Designing a minibinder against a serine/threonine protein phosphatase

The site on this serine/threonine protein phosphatase poses a mixed chemical problem. An exposed strand edge offers backbone hydrogen bonds, nonpolar side chains lie beside it, and charges of both signs surround them. A binder must cover the nonpolar surface without stranding polar groups away from water.

Target sequence: MPPESWIEHRRPGDRERLGWIRPDGDGFVAHDALGREATGTVDWLTAEEALEERGLHWLADLYQLDLPDGTRERVRIVEVTPERVVVKVDDFGAVDVVTASYVLPFPAPDTLRPFEGDASTFEGGLLPA

Starting binder, 83 residues: SKYIPDATDEDFEELAERGVKFLKLLAEDPNIKATLIFKYDENGILEVFLIVEKDGNIKVYDIKSVEELKDLAEEYKLELYLN

The two are predicted to dock like this:
């Protein structure tokens, strides 16, 4: 559960939640949709702009999850709630395949990191870079 | 792209068109907020993702086919005519 001091920040227009902003000394820290710090201590407008610029498309990226036994899984995020982050082992585009899932705490732990070598995504576009 | 995948431009147009129609149906419920994402994988194949927030919870769907979009419509109890 995010602390009570964390103020939800939602995208203007559609009001989808981008993350949270919390007070920190004389400034604020932005937390992204996984609850991780997205900025250092900055002013309110800068915290808002950081979350709005990042958007939500990155939730659809590939990730790697470090497991306690020292291995790594290639995973995708499937659910984010104020209580948990659920990831599944990537199915490589296969249809009707069920893969293993892992339930992680919220905020997401540092064992969940962007997949090494993941290609950039193009939001809303059909044209290549 | 130098590679032409097995999927045709028509297959891509169908998935994208149906995805946009599904997004519009979801948006009729003011308690649902959604983002539709198109991206290309390393082989130039289109990937479609839908990020849905409902009741403070976010779900991320990897939509690989029109049939998976039909299954998703059933989950949200929407009548999406996909054939």
């Amino acid at each position: 559960m995010p602390p009570e001091s964390w103020i939800e920040h939602r995208r203007p227009g559609d009001r989808e939640r981008l993350g949270w902003i919390r007070p920190d000394g004389d400034g604020f820290v932005a937390h992204d949709a996984l609850g991780r710090e997205a900025t250092g201590t900055v002013d309110w407008l800068t915290a808002e702009e950081a979350l709005e610029e990042r958007g939500l498309h990155w939730l659809a990226d590939l990730y790697q999850l470090d497991l306690p036994d020292g291995t790594r899984e290639r995973v995708r995020i499937v659910e984010v709630t104020p209580e948990r982050v659920v990831v599944k082992v990537d199915d490589f585009g296969a249809v009707d395949v069920v893969t293993a899932s892992y339930v992680l705490p919220f905020p997401a732990p540092d064992t969940l990191r962007p997949f090494e070598g993941d290609a950039s995504t193009f939001e809303g576009g059909l044209l290549p870079a | 792209s130098k590679y032409i995948p097995d999927a045709t431009d028509e297959d891509f147009e169908e998935l994208a068109e149906r995805g946009v129609k599904f997004l519009k149906l979801l948006a009729e419920d003011p308690n649902i907020k959604a983002t539709l994402i198109f991206k290309y994988d390393e082989n130039g194949i289109l990937e479609v993702f839908l990020i849905v927030e409902k009741d403070g919870n976010i779900k991320v769907y990897d939509i690989k086919s029109v049939e998976e979009l039909k299954d998703l419509a059933e989950e949200y109890k929407l009548e999406l005519y996909l054939n």

All structures and binding effects described here come from computation, not from measurement. The binder meets the target mainly through three strands, the third pairing with the target's Val78 and Val80. Each design is compared with the template, the best sequence so far, which is initially the starting binder.

Design 1. With F38I, predicted binding stays put. The binder's Phe38, in the first strand, only grazes the target's Phe122 and Gly124, and isoleucine makes no lasting contact. Although the binder shifts, the ring appears to contribute little.

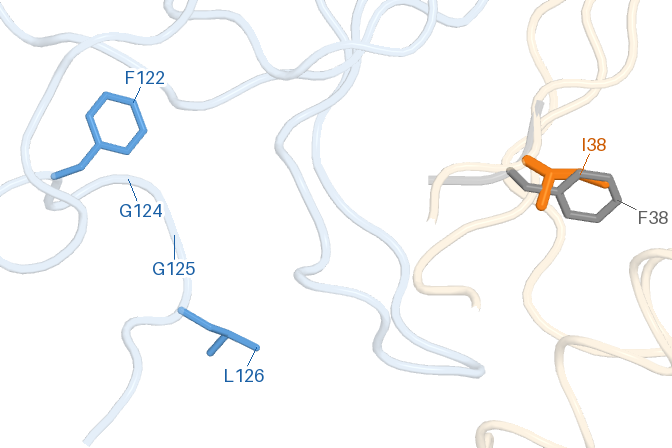
F38I near the target's Phe122 and Gly124, with the old side chain gray, the new one orange and target residues blue. Only one of the repeated predictions is pictured each time, with dashes for its possible hydrogen bonds; only those that persist from model to model count as bonds in the text.

Design 2. In simulations of the complex, the K64H variant binds about as favorably as the template. The binder's loop residue Lys64 forms a salt bridge with the target's Asp91, lies against Gly93 to Val95 and hydrogen-bonds to the Ala94 backbone. Histidine merely brushes Gly93. Relief of repulsion from the target's Lys88 may offset the losses.

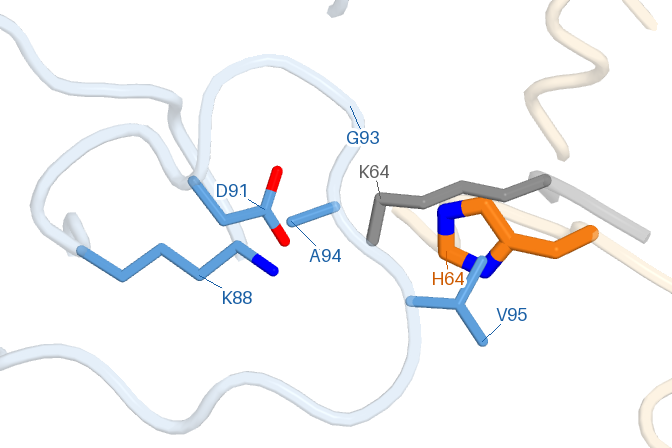
K64H beside the target's Lys88, Asp91 and Gly93 to Val95.

Design 3. Relative to the template, N57H makes the predicted interaction neither stronger nor weaker. At this third-strand position, asparagine and histidine both rest against the target's Thr81, so the ring brings no new partner.

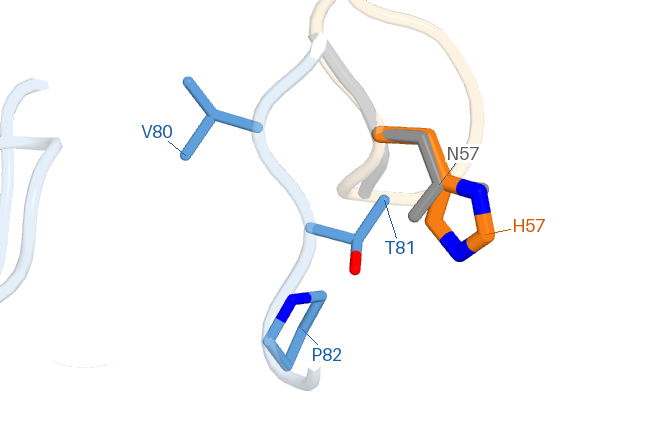
N57H with the target's Val80, Thr81 and Pro82.

Design 4. The predicted consequence of K64P is weakened binding. Proline loses all the lysine's target contacts, and the binder moves. Since histidine gives up most of them without penalty, the likelier cause is proline's rigid backbone distorting the loop.

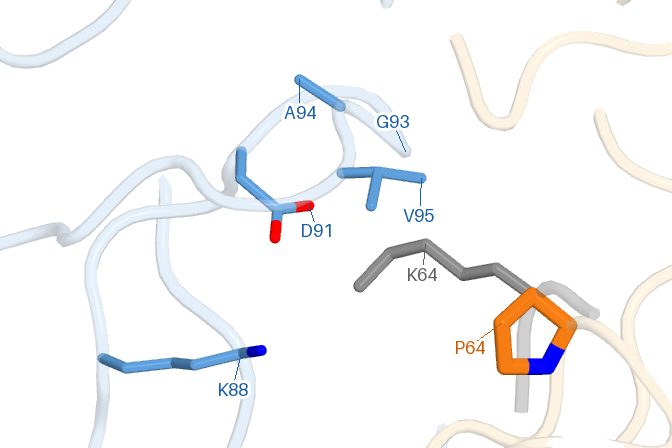
K64P near the target's Lys88, Asp91 and Ala94.

Design 5. With V60F, predicted binding falls sharply. The binder's Val60, in the third strand, nestles against the target's Ala60, Ile77 and Val78 while pairing backbone to backbone with Val78. The variant cannot be placed on the target with confidence, suggesting that an aromatic ring is too bulky here.

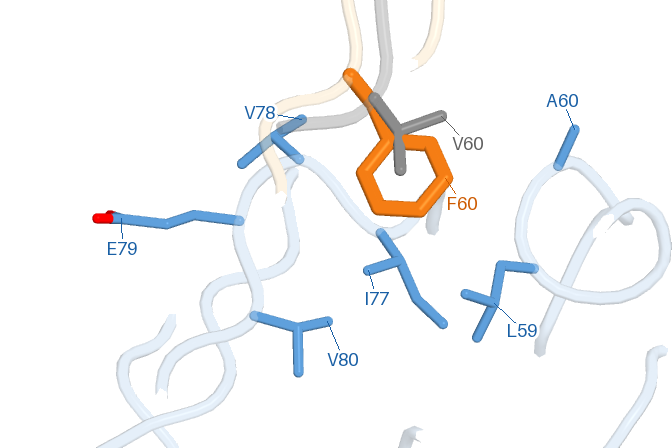
V60F among the target's Ala60, Ile77 and Val78.

Design 6. The V60I variant is modelled to bind about as well as the template. Despite a shift in position, isoleucine keeps the same nonpolar partners and the backbone pairing with the target's Val78. Like valine, it is beta-branched and suits a strand, and its extra carbon seems to fit.

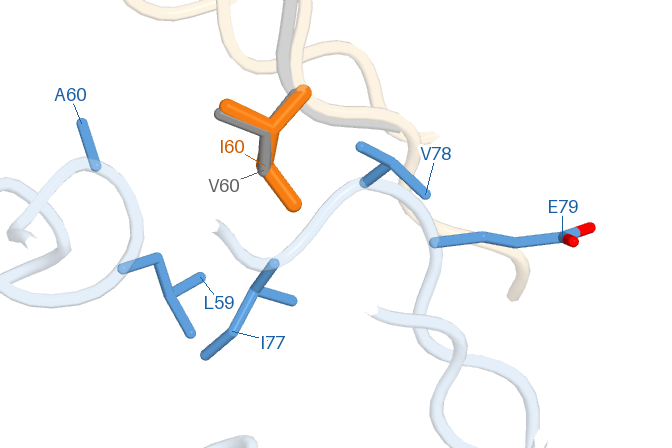
V60I among the target's Leu59, Ala60, Ile77 and Val78.

Design 7. I58R makes the predicted interaction far weaker. The binder's Ile58, also in the third strand, contacts the target's Leu59 and shares backbone hydrogen bonding with Val80. With arginine, no reliable bound arrangement emerges. Pressing a charge against leucine probably costs hydration and disturbs the strand pairing.

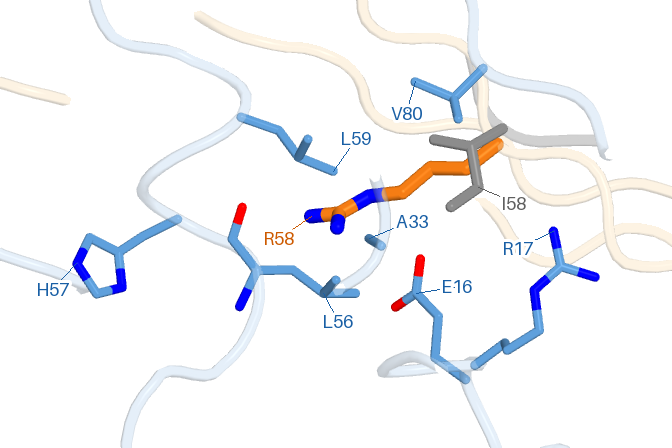
I58R, with the variant laid onto the earlier design's pose, near the target's Leu56, Leu59 and Val80.

Design 8. The computed consequence of V60R is greatly weakened binding. Replacing the valine that touches the target's Ala60, Ile77 and Val78 again leaves the complex without a dependable structure. Alongside the phenylalanine and isoleucine results, this suggests a space suited to compact aliphatic groups.

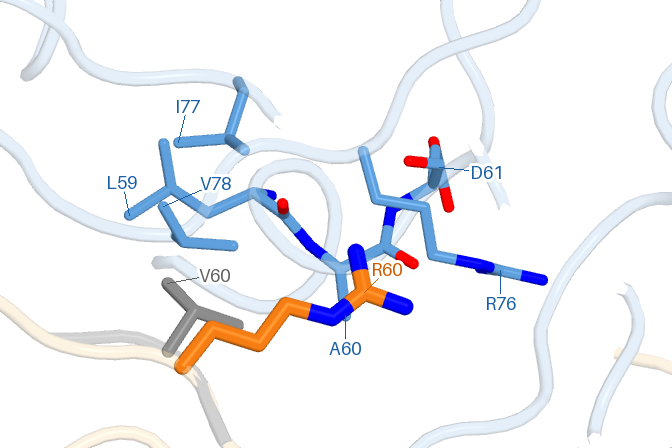
V60R, with the variant laid onto the earlier design's pose, near the target's Ala60, Arg76, Ile77 and Val78.

Design 9. With S65K, predicted binding goes up. The binder's loop residue Ser65 has no steady partner, whereas lysine reaches the target's Asp91 and forms a salt bridge. That pairing plausibly outweighs the proximity of the target's Lys88 and the loss, as the binder shifts, of its Lys64 hydrogen bond to the target's Ala94. S65K joins the template.

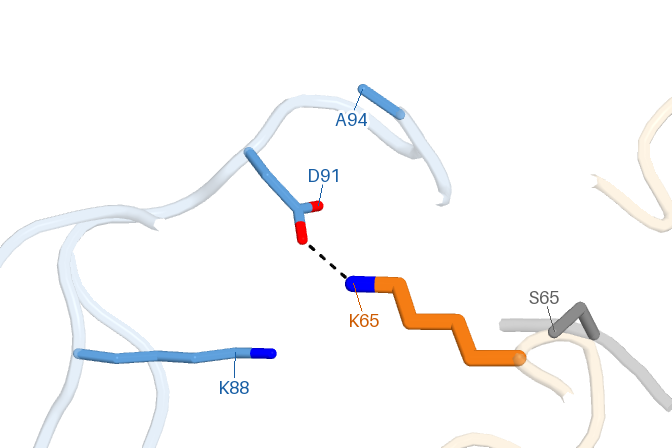
S65K, with the old binder laid onto the new pose, beside the target's Lys88, Asp91 and Ala94.

Design 10. In simulations, the E53D variant binds much less favorably than the new template. The binder's Glu53, in the second strand, forms a salt bridge with the target's Arg10. Aspartate has the same charge but is one methylene shorter, and it finds no steady partner. The binder also moves, its Lys33 leaving the target's Arg15 and Glu16 and its Thr35 losing a hydrogen bond to Arg11. Reach appears to matter as well as charge.

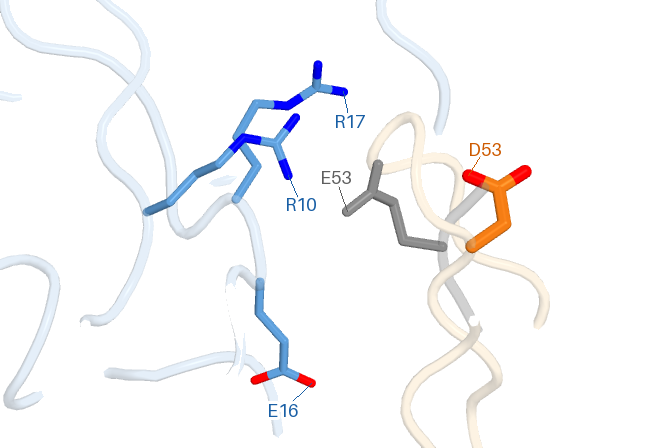
E53D with the target's Arg10, Glu16 and Arg17.

Design 11. I37F leaves the predicted interaction essentially unchanged. In the first strand, the binder's Ile37 touches the target's His57, and phenylalanine extends this to Ala60 and Phe122. However, the binder's Ile58 and Val60 lose contact with the target's Leu59 and Ile77, respectively, so gains and losses may cancel.

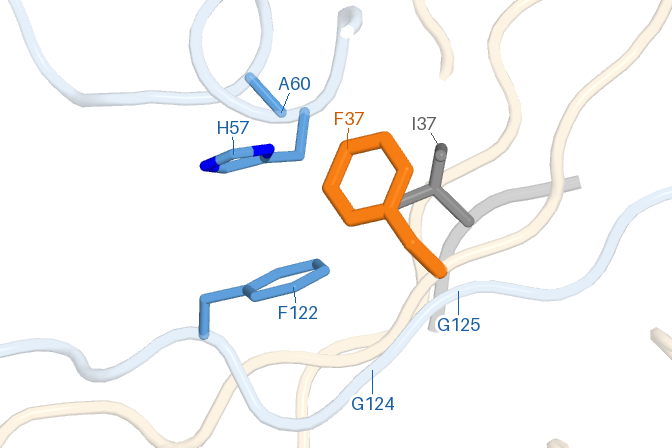
I37F beside the target's His57, Ala60 and Phe122.

Design 12. The expected consequence of I51A is preserved binding. The binder's Ile51, in the second strand, covers the target's Leu56 and Leu59, while alanine only skims Leu59 and Glu16. The binder resettles, and new hydrogen bonds from its Ala34 and Thr35 backbone to the target's Glu16 may compensate for the lost packing.

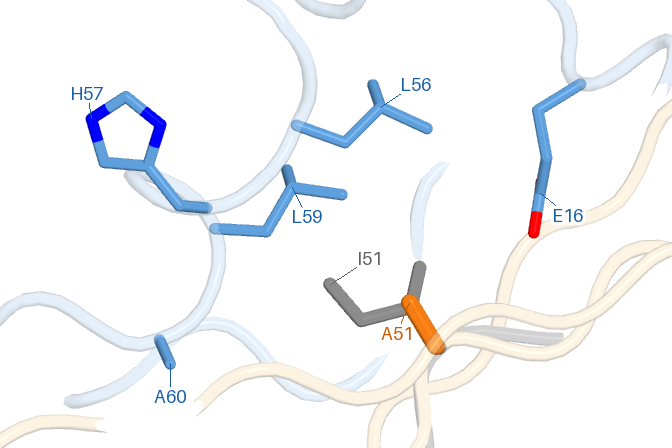
I51A near the target's Glu16, Leu56 and Leu59.

Design 13. With N57L, predicted binding holds level. Leucine keeps asparagine's contact with the target's Thr81 and adds Glu79, while the binder's neighboring Ile58 parts from the target's Leu59. As with histidine, this position seems fairly indifferent to side-chain chemistry.

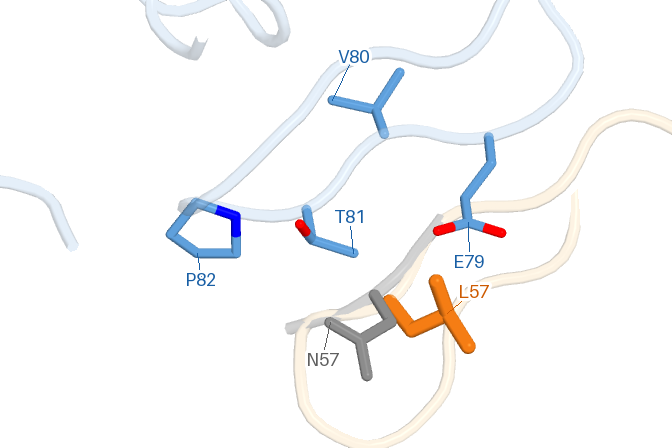
N57L beside the target's Glu79 and Thr81.

Design 14. The P5F variant is modelled to bind less favorably than the template. The binder's Pro5, in the first helix, lightly touches the target's Val95, and phenylalanine makes no stable contact. So small a loss hardly explains the result; proline may instead help shape the binder itself.

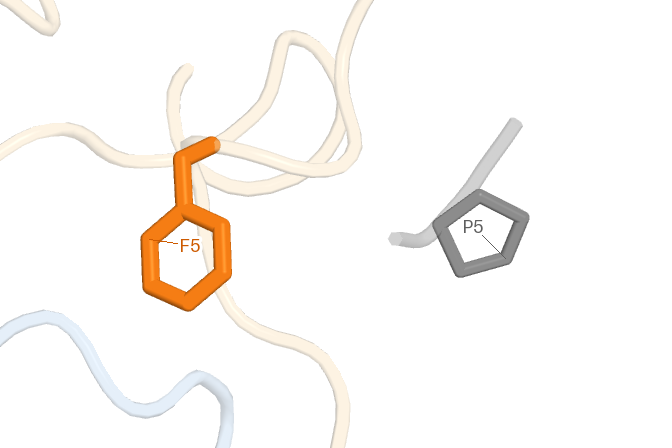
P5F, with the old binder laid onto the new pose and no target residue close enough to be drawn.

Design 15. E47Y makes the predicted interaction no stronger or weaker. The binder's Glu47, in the second strand, gives up its salt bridge with the target's Arg76, and tyrosine lies against Gly93 instead. That contact, with reduced repulsion between the binder's Lys39 and the target's Arg76, may balance the loss.

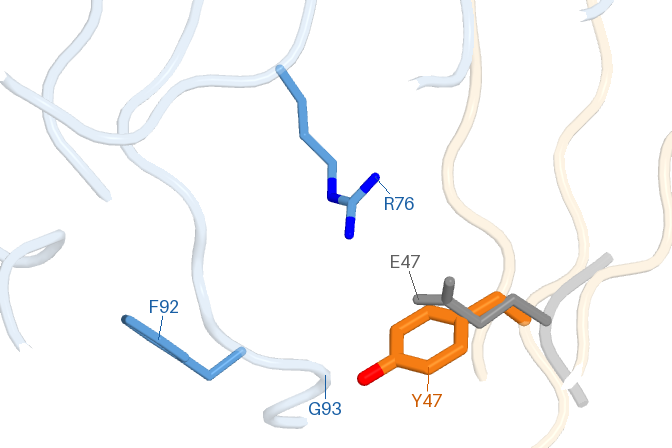
E47Y with the target's Arg76, Phe92 and Gly93.

Design 16. The computed consequence of Y40A is preserved binding. The binder's Tyr40, in the first strand, makes only glancing contact with the target's Leu126, and alanine has no steady partner. Like the ring at binder position 38, this one appears peripheral.

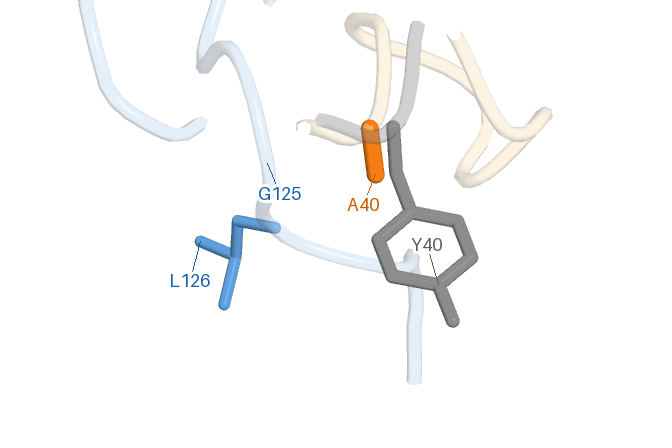
Y40A near the target's Gly125 and Leu126.

Design 17. With I37V, predicted binding rises. Valine, one carbon smaller than isoleucine, still touches the target's His57. The binder's Thr35 gains a backbone hydrogen bond to the target's Glu16, while its Lys39 loses a hydrogen bond to the target's Ala60 backbone. Both changes also occur with Y40A, without benefit, so the contacts leave the gain unexplained. I37V joins the template.

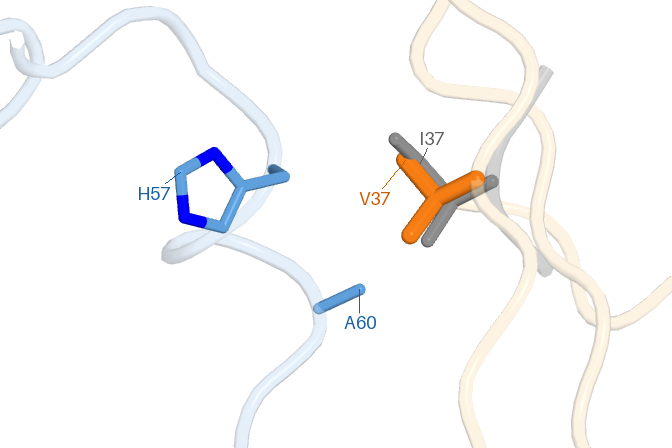
I37V beside the target's His57 and Ala60.

The best design overall carries S65K+I37V. Its modelled interface is confident, and its predicted binding is far better than the starting binder's.

Final sequence: SKYIPDATDEDFEELAERGVKFLKLLAEDPNIKATLVFKYDENGILEVFLIVEKDGNIKVYDIKKVEELKDLAEEYKLELYLN

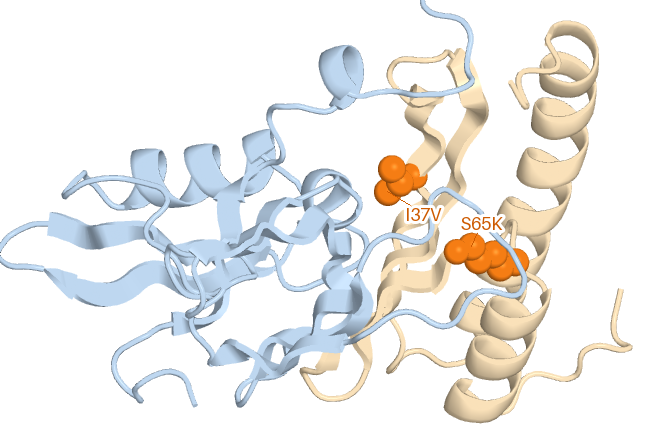
The whole final complex, with the target pale blue, the binder pale orange and the side chains changed by S65K+I37V as orange spheres.

For this target, the predictions favor a binder strand paired with the target's Val78 and Val80, carrying isoleucine at binder position 58 and valine or isoleucine at 60. Around that core they favor charges with enough reach: glutamate at 53 for the target's Arg10, and lysine at 65 for its Asp91. Valine is the preferred residue of those tried at 37, against the target's His57. The binder's Lys33, Thr35, Lys39 and Phe49 also contact the target, but their preferences are untested.

Binder positions 38, 40, 47, 51 and 57 tolerate the substitutions tried, and extra contacts alone do not ensure a predicted gain. The predictions argue most strongly against arginine at 58 or 60, phenylalanine at 60 and aspartate at 53, and they also disfavor proline at 64 and phenylalanine in place of the binder's Pro5.